Recognition of a MaoC family dehydratase by a minibinder

The target was a MaoC family dehydratase, possibly a single domain of it, and the binder was a 65-residue miniprotein.

Target sequence: MELDLRVGLELPSRTRHVSQELMLQYTHTLGASNPIHFDAGYAAQTHFGGPIASGPIALGLLDDAMASAFPREWLTGGRLAVAFVKPVRPGDTITTSVRLRDMARQEGRERLVFEVECLNQHREPVLAGTATVERGRPR

Starting binder: MPPRPPVIRADISMRPPPPDDPLGPAVDVTVRIDGDDDDDVGALAEDLAREIDTFLRLKRRAYLQ

Backbone model:
């Protein structure tokens, strides 16, 4: 992918519908131990009132966006700093927002800082923070 | 000051694999709680750290093959 890097650049958004089936798939794949992600009886007794998605469901969309845009740089030097600000529930649709917030150049190196969010179908942030990647490092 | 609801924060750094172990772990995950903590939030944060670590290792293996 060839990108025109300037502050304000938005990467293509990614969207995912979160079903109970998807949550169960993540539970099995990740070996999840907290029953709030998969045990409806347990989750009903919490203040959440029902199962909530594991963090990687939303986080994975941000990881995918960055890895698609910066395939080598993200996997070998990327940083992601995020807050889990709202639970994700079965039936939610999660969409990414990834915008270049800052860039610095020195000696052929570029440090890029993206403002990142995952938003639900009501445009409320569920995950928010920054992603950082470096490019073009001189020897 | 009004109390802050607890927020779970994750800091994730991707690294190159070690030269002598190209399949070795290449992510560092730190999870912390910002605000008032309770047992339920603490358990979620610990589980989240393990879940993110496992998830990213699986994704990294797929990308590197």
């Amino acid at each position: 992918m060839e990108l025109d890097l300037r502050v304000g650049l938005e990467l293509p958004s990614r969207t995912r519908h979160v079903s109970q089936e998807l949550m169960l798939q993540y539970t099995h794949t990740l070996g999840a131990s907290n029953p709030i992600h998969f045990d409806a009886g347990y989750a009903a007794q919490t203040h959440f009132g029902g199962p909530i998605a594991s963090g990687p469901i939303a986080l994975g969309l941000l990881d995918d966006a960055m890895a698609s845009a910066f395939p080598r740089e993200w996997l070998t030097g990327g940083r992601l700093a995020v807050a889990f600000v709202k639970p994700v529930r079965p039936g939610d649709t999660i969409t990414t927002s990834v915008r270049l917030r800052d860039m610095a150049r020195q000696e052929g190196r570029e440090r890029l800082v993206f403002e990142v969010e995952c938003l639900n179908q009501h445009r409320e942030p569920v995950l928010a923070g920054t992603a950082t990647v470096e490019r073009g490092r001189p020897r | 000051m009004p109390p802050r609801p607890p927020v779970i924060r994750a800091d994730i750094s991707m690294r190159p694999p070690p030269p002598d172990d190209p399949l070795g772990p290449a992510v560092d995950v730190t999870v912390r709680i910002d605000g008032d903590d309770d047992d339920d939030v603490g358990a979620l944060a610990e589980d989240l750290a393990r879940e993110i670590d496992t998830f990213l290792r699986l994704k990294r293996r797929a990308y590197l093959q």

The site combined an exposed strand, target R79 to F84, with neighboring helices and loops. A binder strand paired with that edge, while a binder helix ran from target F48 past L30 and L59 to the acidic D63 and D64. All structures and binding outcomes here were predicted by a model, not measured.

Round 1 tried A10L/A43P/E51Y/K59Q. Binder A10 paired with target V82, A43 grazed N34, E51 lay against A32 and P56, and K59 formed salt bridges with D63 and D64. With these changes, the binder was predicted to bind much as before, so the starting design was kept. L10 added packing on target L59, V82 and F84, Y51 reached L30, and Q59 retained both acids through hydrogen bonds. Losses elsewhere may have offset any gains.

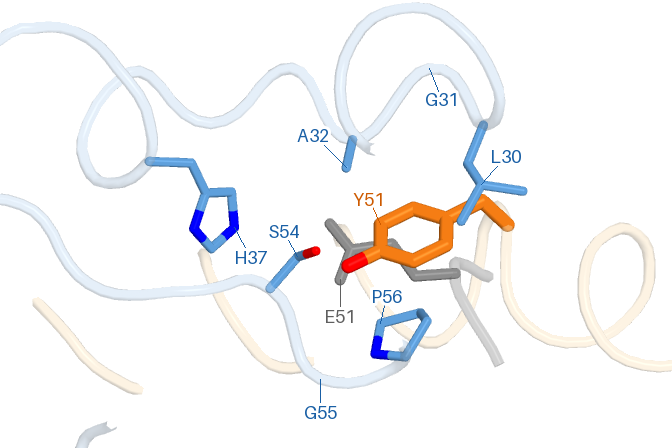
E51Y near target L30, A32 and P56, with the old side chain gray, the new one orange and target residues blue. Dashes in these pictures mark polar contacts in a single prediction; the discussion ignores those that don't recur across predictions.

Round 2 made V7F/I8W/L48H/T54E. Binder V7 rested on target A83, I8 paired with F84, L48 packed against G55 and F84, and T54 touched L30. The modelled interaction lost strength against the best design so far. F7 moved to target V85 and W8 kept its pairing, but H48 no longer packed on F84. A polar ring may have suited this nonpolar spot poorly.

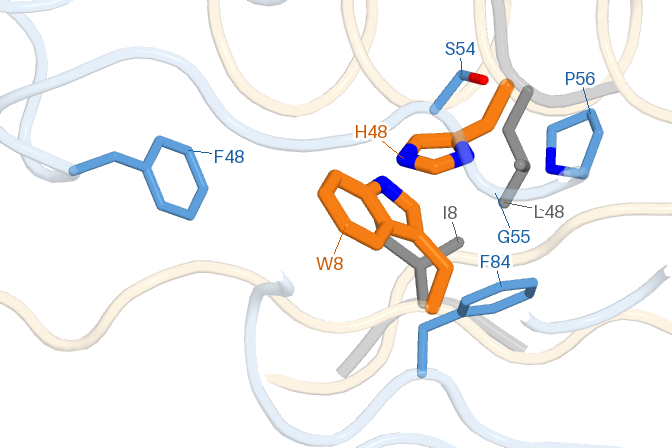
I8W and L48H near target G55 and F84.

Round 3 introduced D40L/Y63R. Binder D40 had no stable partner, while Y63 hydrogen-bonded to target D64 and lay on A67 and L75. The variant was predicted to bind better and became the best design so far. L40 settled against target I36, T46 and F48. R63 kept the tyrosine's packing and formed salt bridges with D63 and D64, although binder K59 lost its bridge to D63. Either the new hydrophobic contact or the charge pairing could have supplied the gain.

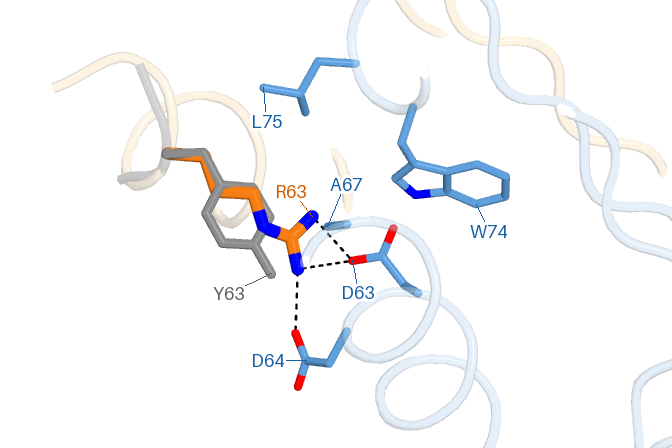
Y63R near target D63, D64, A67 and L75.

Round 4 tested R15Q/E51Y/L56I/R63M. Binder R15 brushed target L75 and T76, E51 lay on A32 and P56, L56 touched D63, and R63 bridged both acids. These swaps left a far weaker predicted binder in a shifted pose. M63 moved to target P71, R72 and L75, Y51 reached D63, and I56 made only glancing contact. Since E51Y had been tolerated earlier, losing the arginine's charge was a likelier cause.

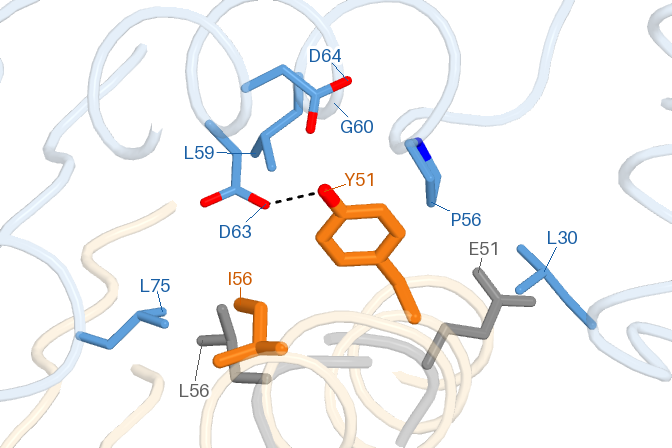
E51Y and L56I near target P56, G60 and D63, with the old binder laid onto the new pose.

Round 5 made I8L/M14L/L40I/T54W. Binder I8 paired with target F84, M14 nestled against W74, L75 and G78, L40 covered I36, T46 and F48, and T54 touched L30. The variant probably bound as strongly, by the model's estimate, and was not adopted. L8, L14 and W54 preserved the old contacts, while I40 retained only target T46. Position 40 apparently could shed some packing, unless the other changes compensated.

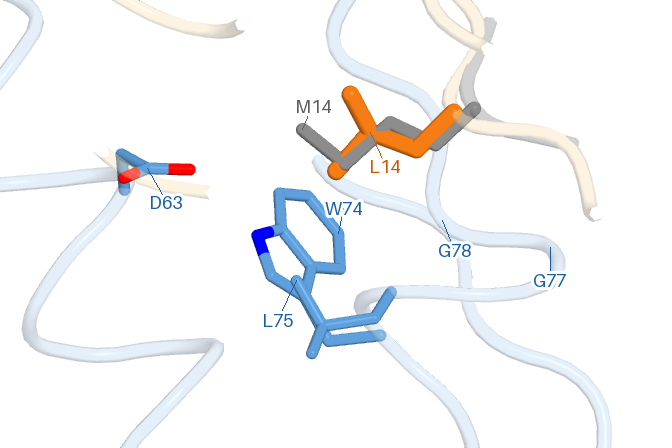
M14L near target W74, L75 and G78.

Round 6 combined M14S/L48F. Binder M14 packed on target W74, L75 and G78, and L48 on G55 and F84. The model expected binding to fall. S14 kept the backbone hydrogen bonds but packed only on target L75, whereas F48 of the binder kept the leucine's partners and added S54. Serine was plausibly too small, though the larger ring may also have disturbed the helix.

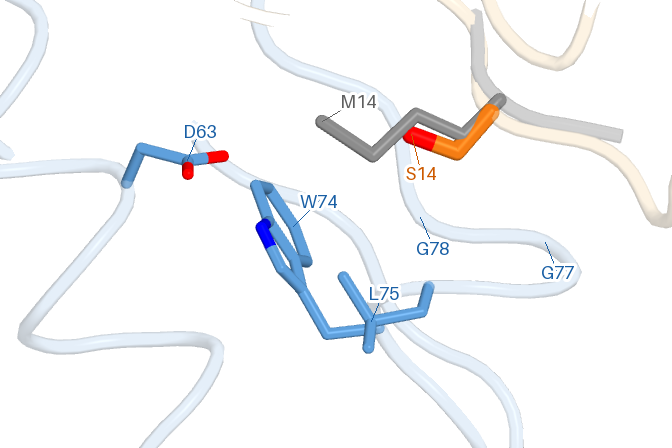
M14S near target W74, L75 and G78.

Round 7 tried S13F/P16I/L40Q/L56W. Binder S13 skimmed target G78 and R79, P16 rested on T76, L40 covered the F48 patch, and L56 touched D63. With these changes, the binder was predicted to bind far less avidly. The pose shifted, F13 and I16 lost touch with the target, and Q40 exchanged packing for a hydrogen bond to target H47. W56 reached target L59 and L80, so its bulk may have displaced the binder strand.

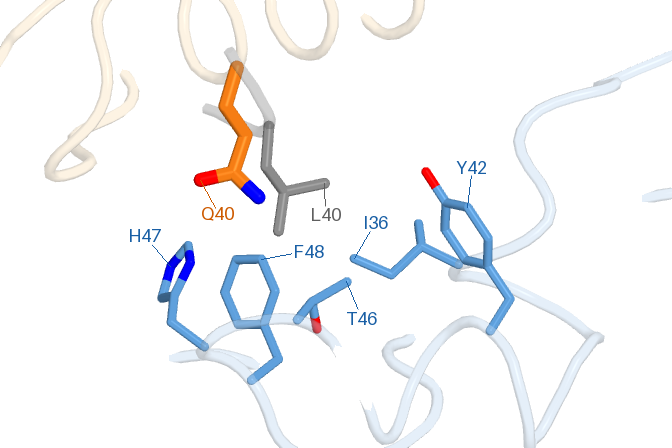
L40Q near target I36, T46, H47 and F48.

Round 8 introduced I12H/S13N/D47T/T54W. Binder I12 packed on target L59 and L80 and paired with L80, S13 skimmed R79, D47 hydrogen-bonded to N34, and T54 touched L30. The computed interaction lost much of its strength. In a shifted pose, H12 and N13 had no stable partners, pairing with target F84 disappeared, and T47 lacked the hydrogen bond. T54W had been tolerated before, and losing the hydrophobic anchor at position 12 seemed the likeliest cause.

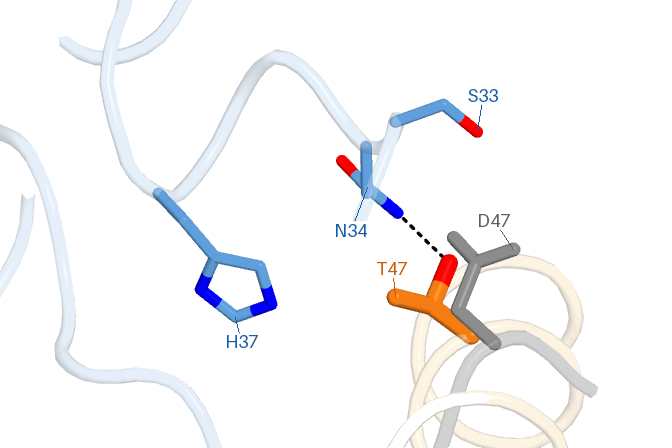
D47T near target S33, N34 and H37.

Round 9 made R9D/D11Q/D47R/E51K. Binder R9 lay on target A83, D11 grazed L80 and A81, D47 bonded to N34, and E51 rested on A32 and P56. Versus the best design so far, predicted binding was far worse. D9 and Q11 hardly touched the target, R47 lost target N34, and K51 turned toward L30 and F38. Reversing both charges on the binder helix may have unsettled it, since L40 also lost packing.

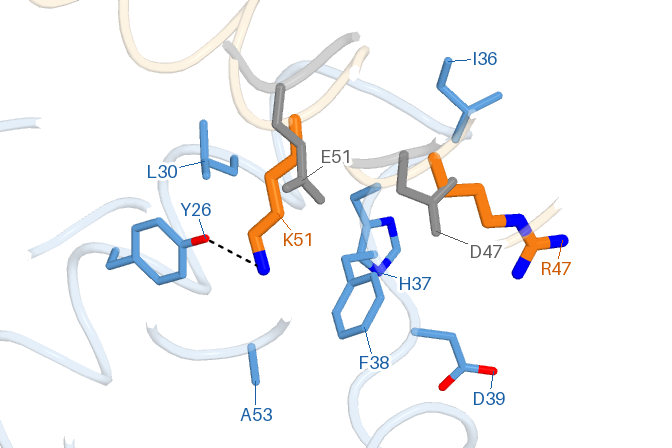
E51K and D47R near target L30, H37 and F38.

Round 10 tested R9H/L58R. Binder R9 lay on target A83, and L58 brushed T29 and L30. The swaps left predicted binding about the same and were not kept. H9 still covered target A83 and R58 leaned on T29, suggesting that both positions were permissive.

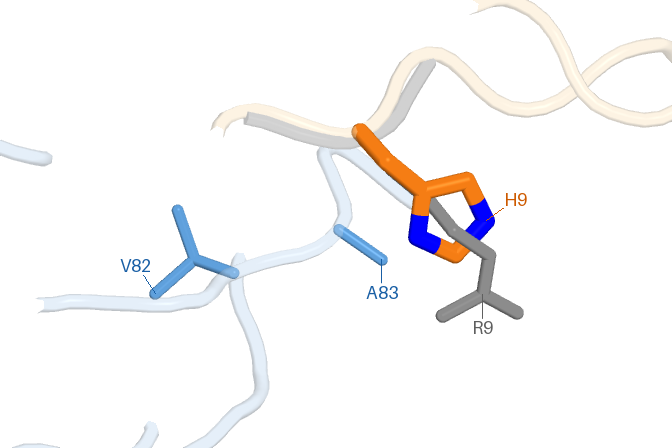
R9H near target V82 and A83.

Round 11 combined L44Y/R63K. Binder L44 packed on target F48, while R63 bridged D63 and D64 and lay on A67 and L75. The variant probably bound less strongly, according to the model. Y44 moved to target I36 and I52, and binder L40 lost I36 and F48. K63 retained only target L75. Tyrosine may have crowded its neighbor, and lysine's charge apparently did not reproduce the contacts of arginine's broad guanidinium group.

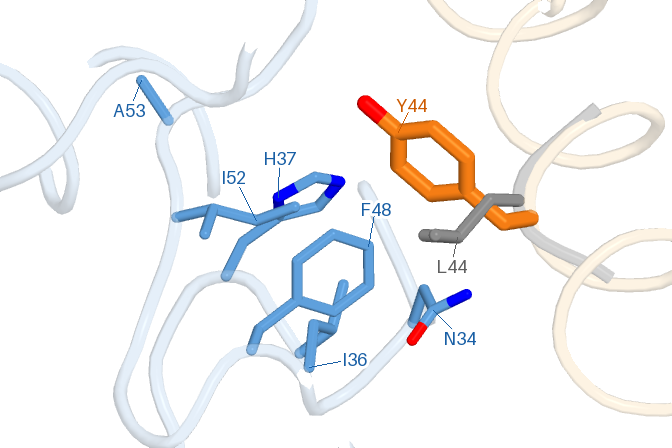
L44Y near target I36, F48 and I52.

Round 12 made M14L/V41I. Binder M14 sat against target W74, L75 and G78, and V41 had no stable partner. The model expected binding to hold, and the best design so far stood. L14 again reproduced methionine's contacts, consistent with a need for nonpolar bulk. I41 reached target F48 without evident benefit.

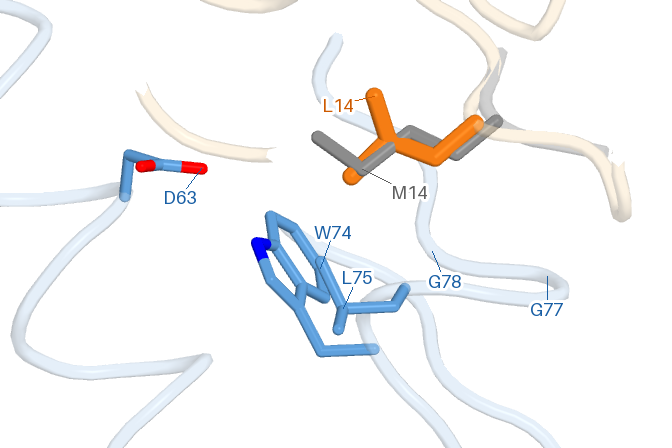
M14L near target W74, L75, G77 and G78.

Round 13 tried R9Y/R60Y. Binder R9 lay on target A83, while R60 packed on L75 and hydrogen-bonded to its backbone. With these changes, the binder was predicted to bind less avidly. Y9 kept target A83. Y60 lost the backbone bond and spread over target D63, A67 and L75, while binder R63 lost A67. The ring may have competed for the arginine's space.

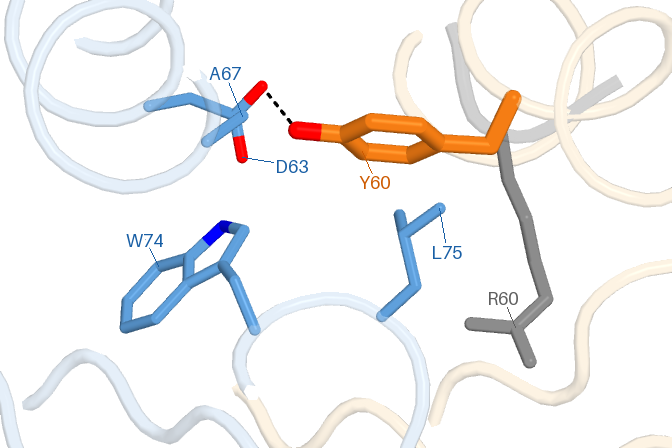
R60Y near target D63, A67 and L75.

Round 14 introduced I8R/R9F/A10L/I12W. Binder I8, A10 and I12 paired with target F84, V82 and L80, respectively, and R9 lay on A83. The modelled interaction became far weaker. None of the new residues kept a stable contact. A10L had been tolerated earlier, but tryptophan at position 12 may have been too large to fit, especially beside that leucine.

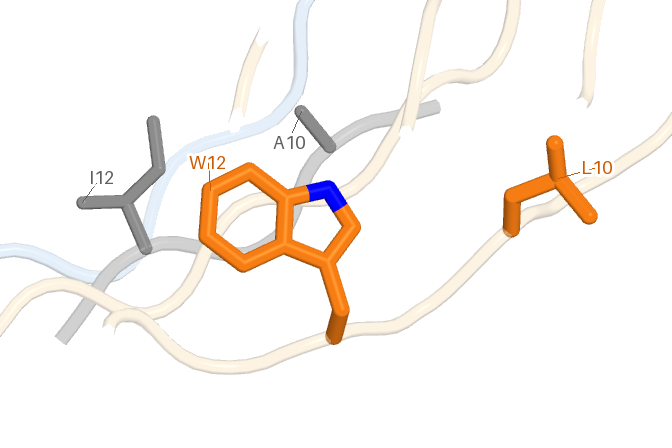
I12W and A10L, with the old binder laid onto the new pose and no target residue near enough to draw.

Round 15 made R9H/D37P/I52L/R57K. Binder R9 lay on target A83 and I52 on L59 and F84, while D37 and R57 had no stable partners. Versus the best design so far, the variant was predicted to bind better, and all its changes were carried forward. L52 packed on target P56 and L59, H9 kept A83, and P37 and K57 stayed clear. Binder D38 gained a hydrogen bond to target H47. Leucine may have fitted better, or proline may have steadied the loop.

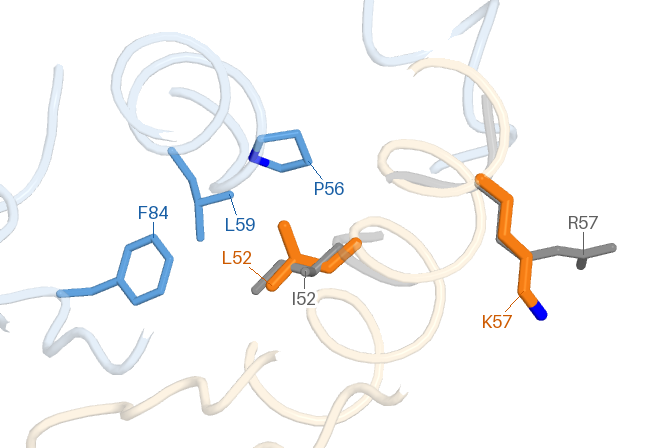
I52L and R57K, with target P56, L59 and F84.

Round 16 tested R15K/P16A/D38V/L64E. Binder R15 and L64 brushed target L75, P16 rested on T76, and D38 bonded to H47. The swaps produced a weaker predicted binder. K15 and A16 only grazed the target, and V38 and E64 had no stable partners. Losing the hydrogen bond or proline's packing could have explained the decline.

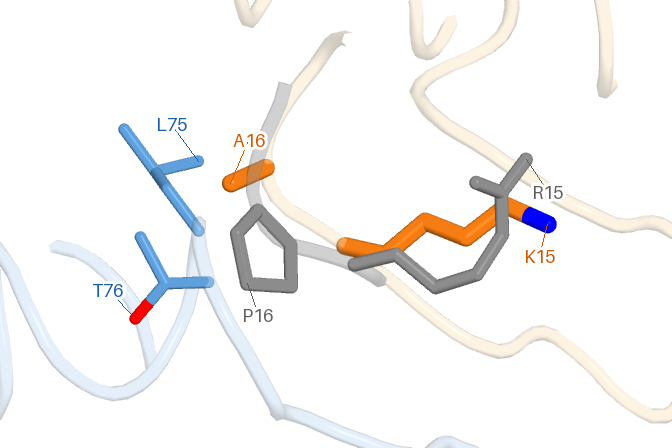
R15K and P16A near target L75 and T76.

Round 17 tried S13E/L40D/L52I/F55M. Binder S13 skimmed target R79, L40 covered I36, T46, H47 and F48, L52 lay on P56 and L59, and F55 contacted Y26, L30, P56 and G60. The variant probably bound less strongly, by the model's estimate. E13 gained a salt bridge to target R79, but D40 retained only T46, I52 lost P56, and M55 lost Y26. The reduced hydrophobic contact likely outweighed the new bridge.

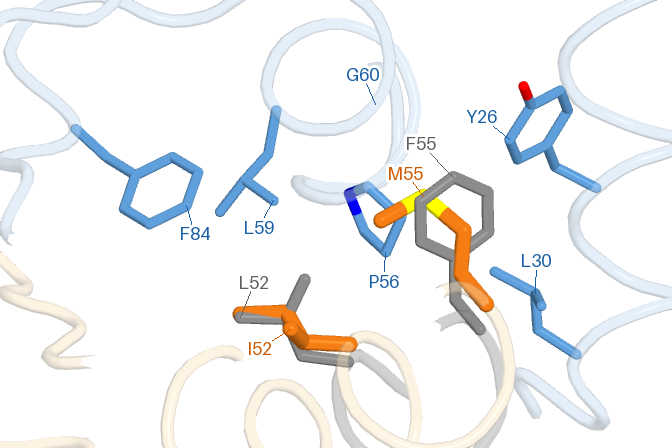
F55M and L52I near target Y26, L30, P56 and L59.

Round 18 combined A49E/K59Q. Binder A49 had no stable partner, and K59 bridged to target D64. The model expected binding to hold, and neither change was kept. E49 stayed clear of the target and Q59 hydrogen-bonded to target D64, again suggesting that position 59 did not need a charge.

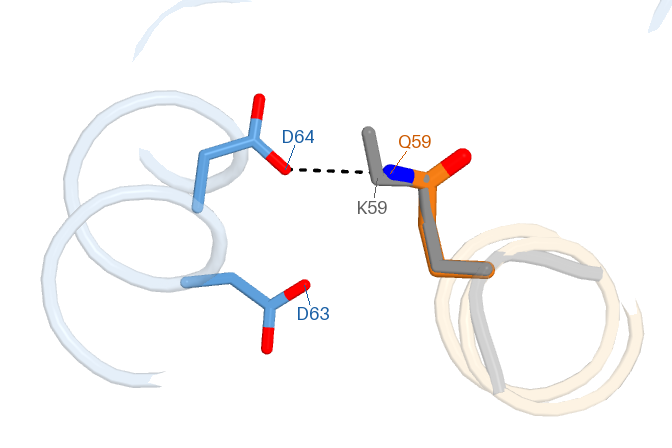
K59Q near target D63 and D64.

The best design overall came from round 15 and carried R9H/D37P/D40L/I52L/R57K/Y63R. It was predicted to bind far better than the starting design, with a confidently modelled interface.

Final binder: MPPRPPVIHADISMRPPPPDDPLGPAVDVTVRIDGDPDDLVGALAEDLARELDTFLKLKRRARLQ

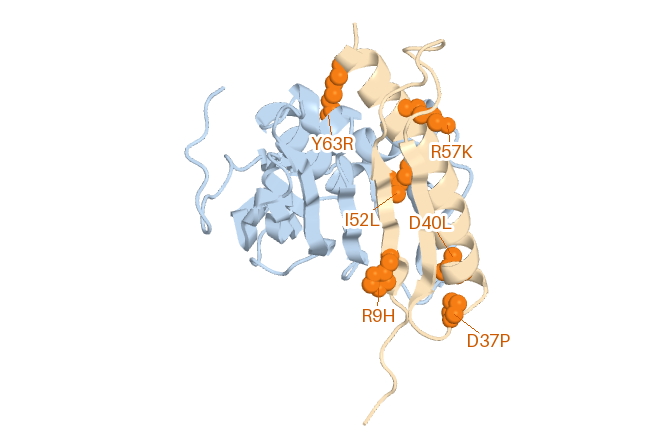
The final complex, with the target pale blue, the binder pale orange and side chains that differ from the start as orange spheres.

The predictions favored a binder strand paired along the target's exposed edge, anchored by isoleucine at binder position 12 and methionine or leucine at 14. On the binder helix, they favored an aliphatic residue at 40, leucines at 44, 48 and 52, and F55 over the target's nonpolar surface. The favored polar contacts joined binder D38 to target H47, D47 to N34, R60 to the L75 backbone, and R63 to D63 and D64. Binder position 59 accepted glutamine, and 9 accepted histidine.

Most changes came in groups, so individual preferences remained inferences. With that caution, the predictions argued against histidine or tryptophan at binder position 12, serine at 14, polar residues at 40, aromatic rings at 44, 48, 56 or 60, paired positive charges at 47 and 51, and replacing the arginine at 63.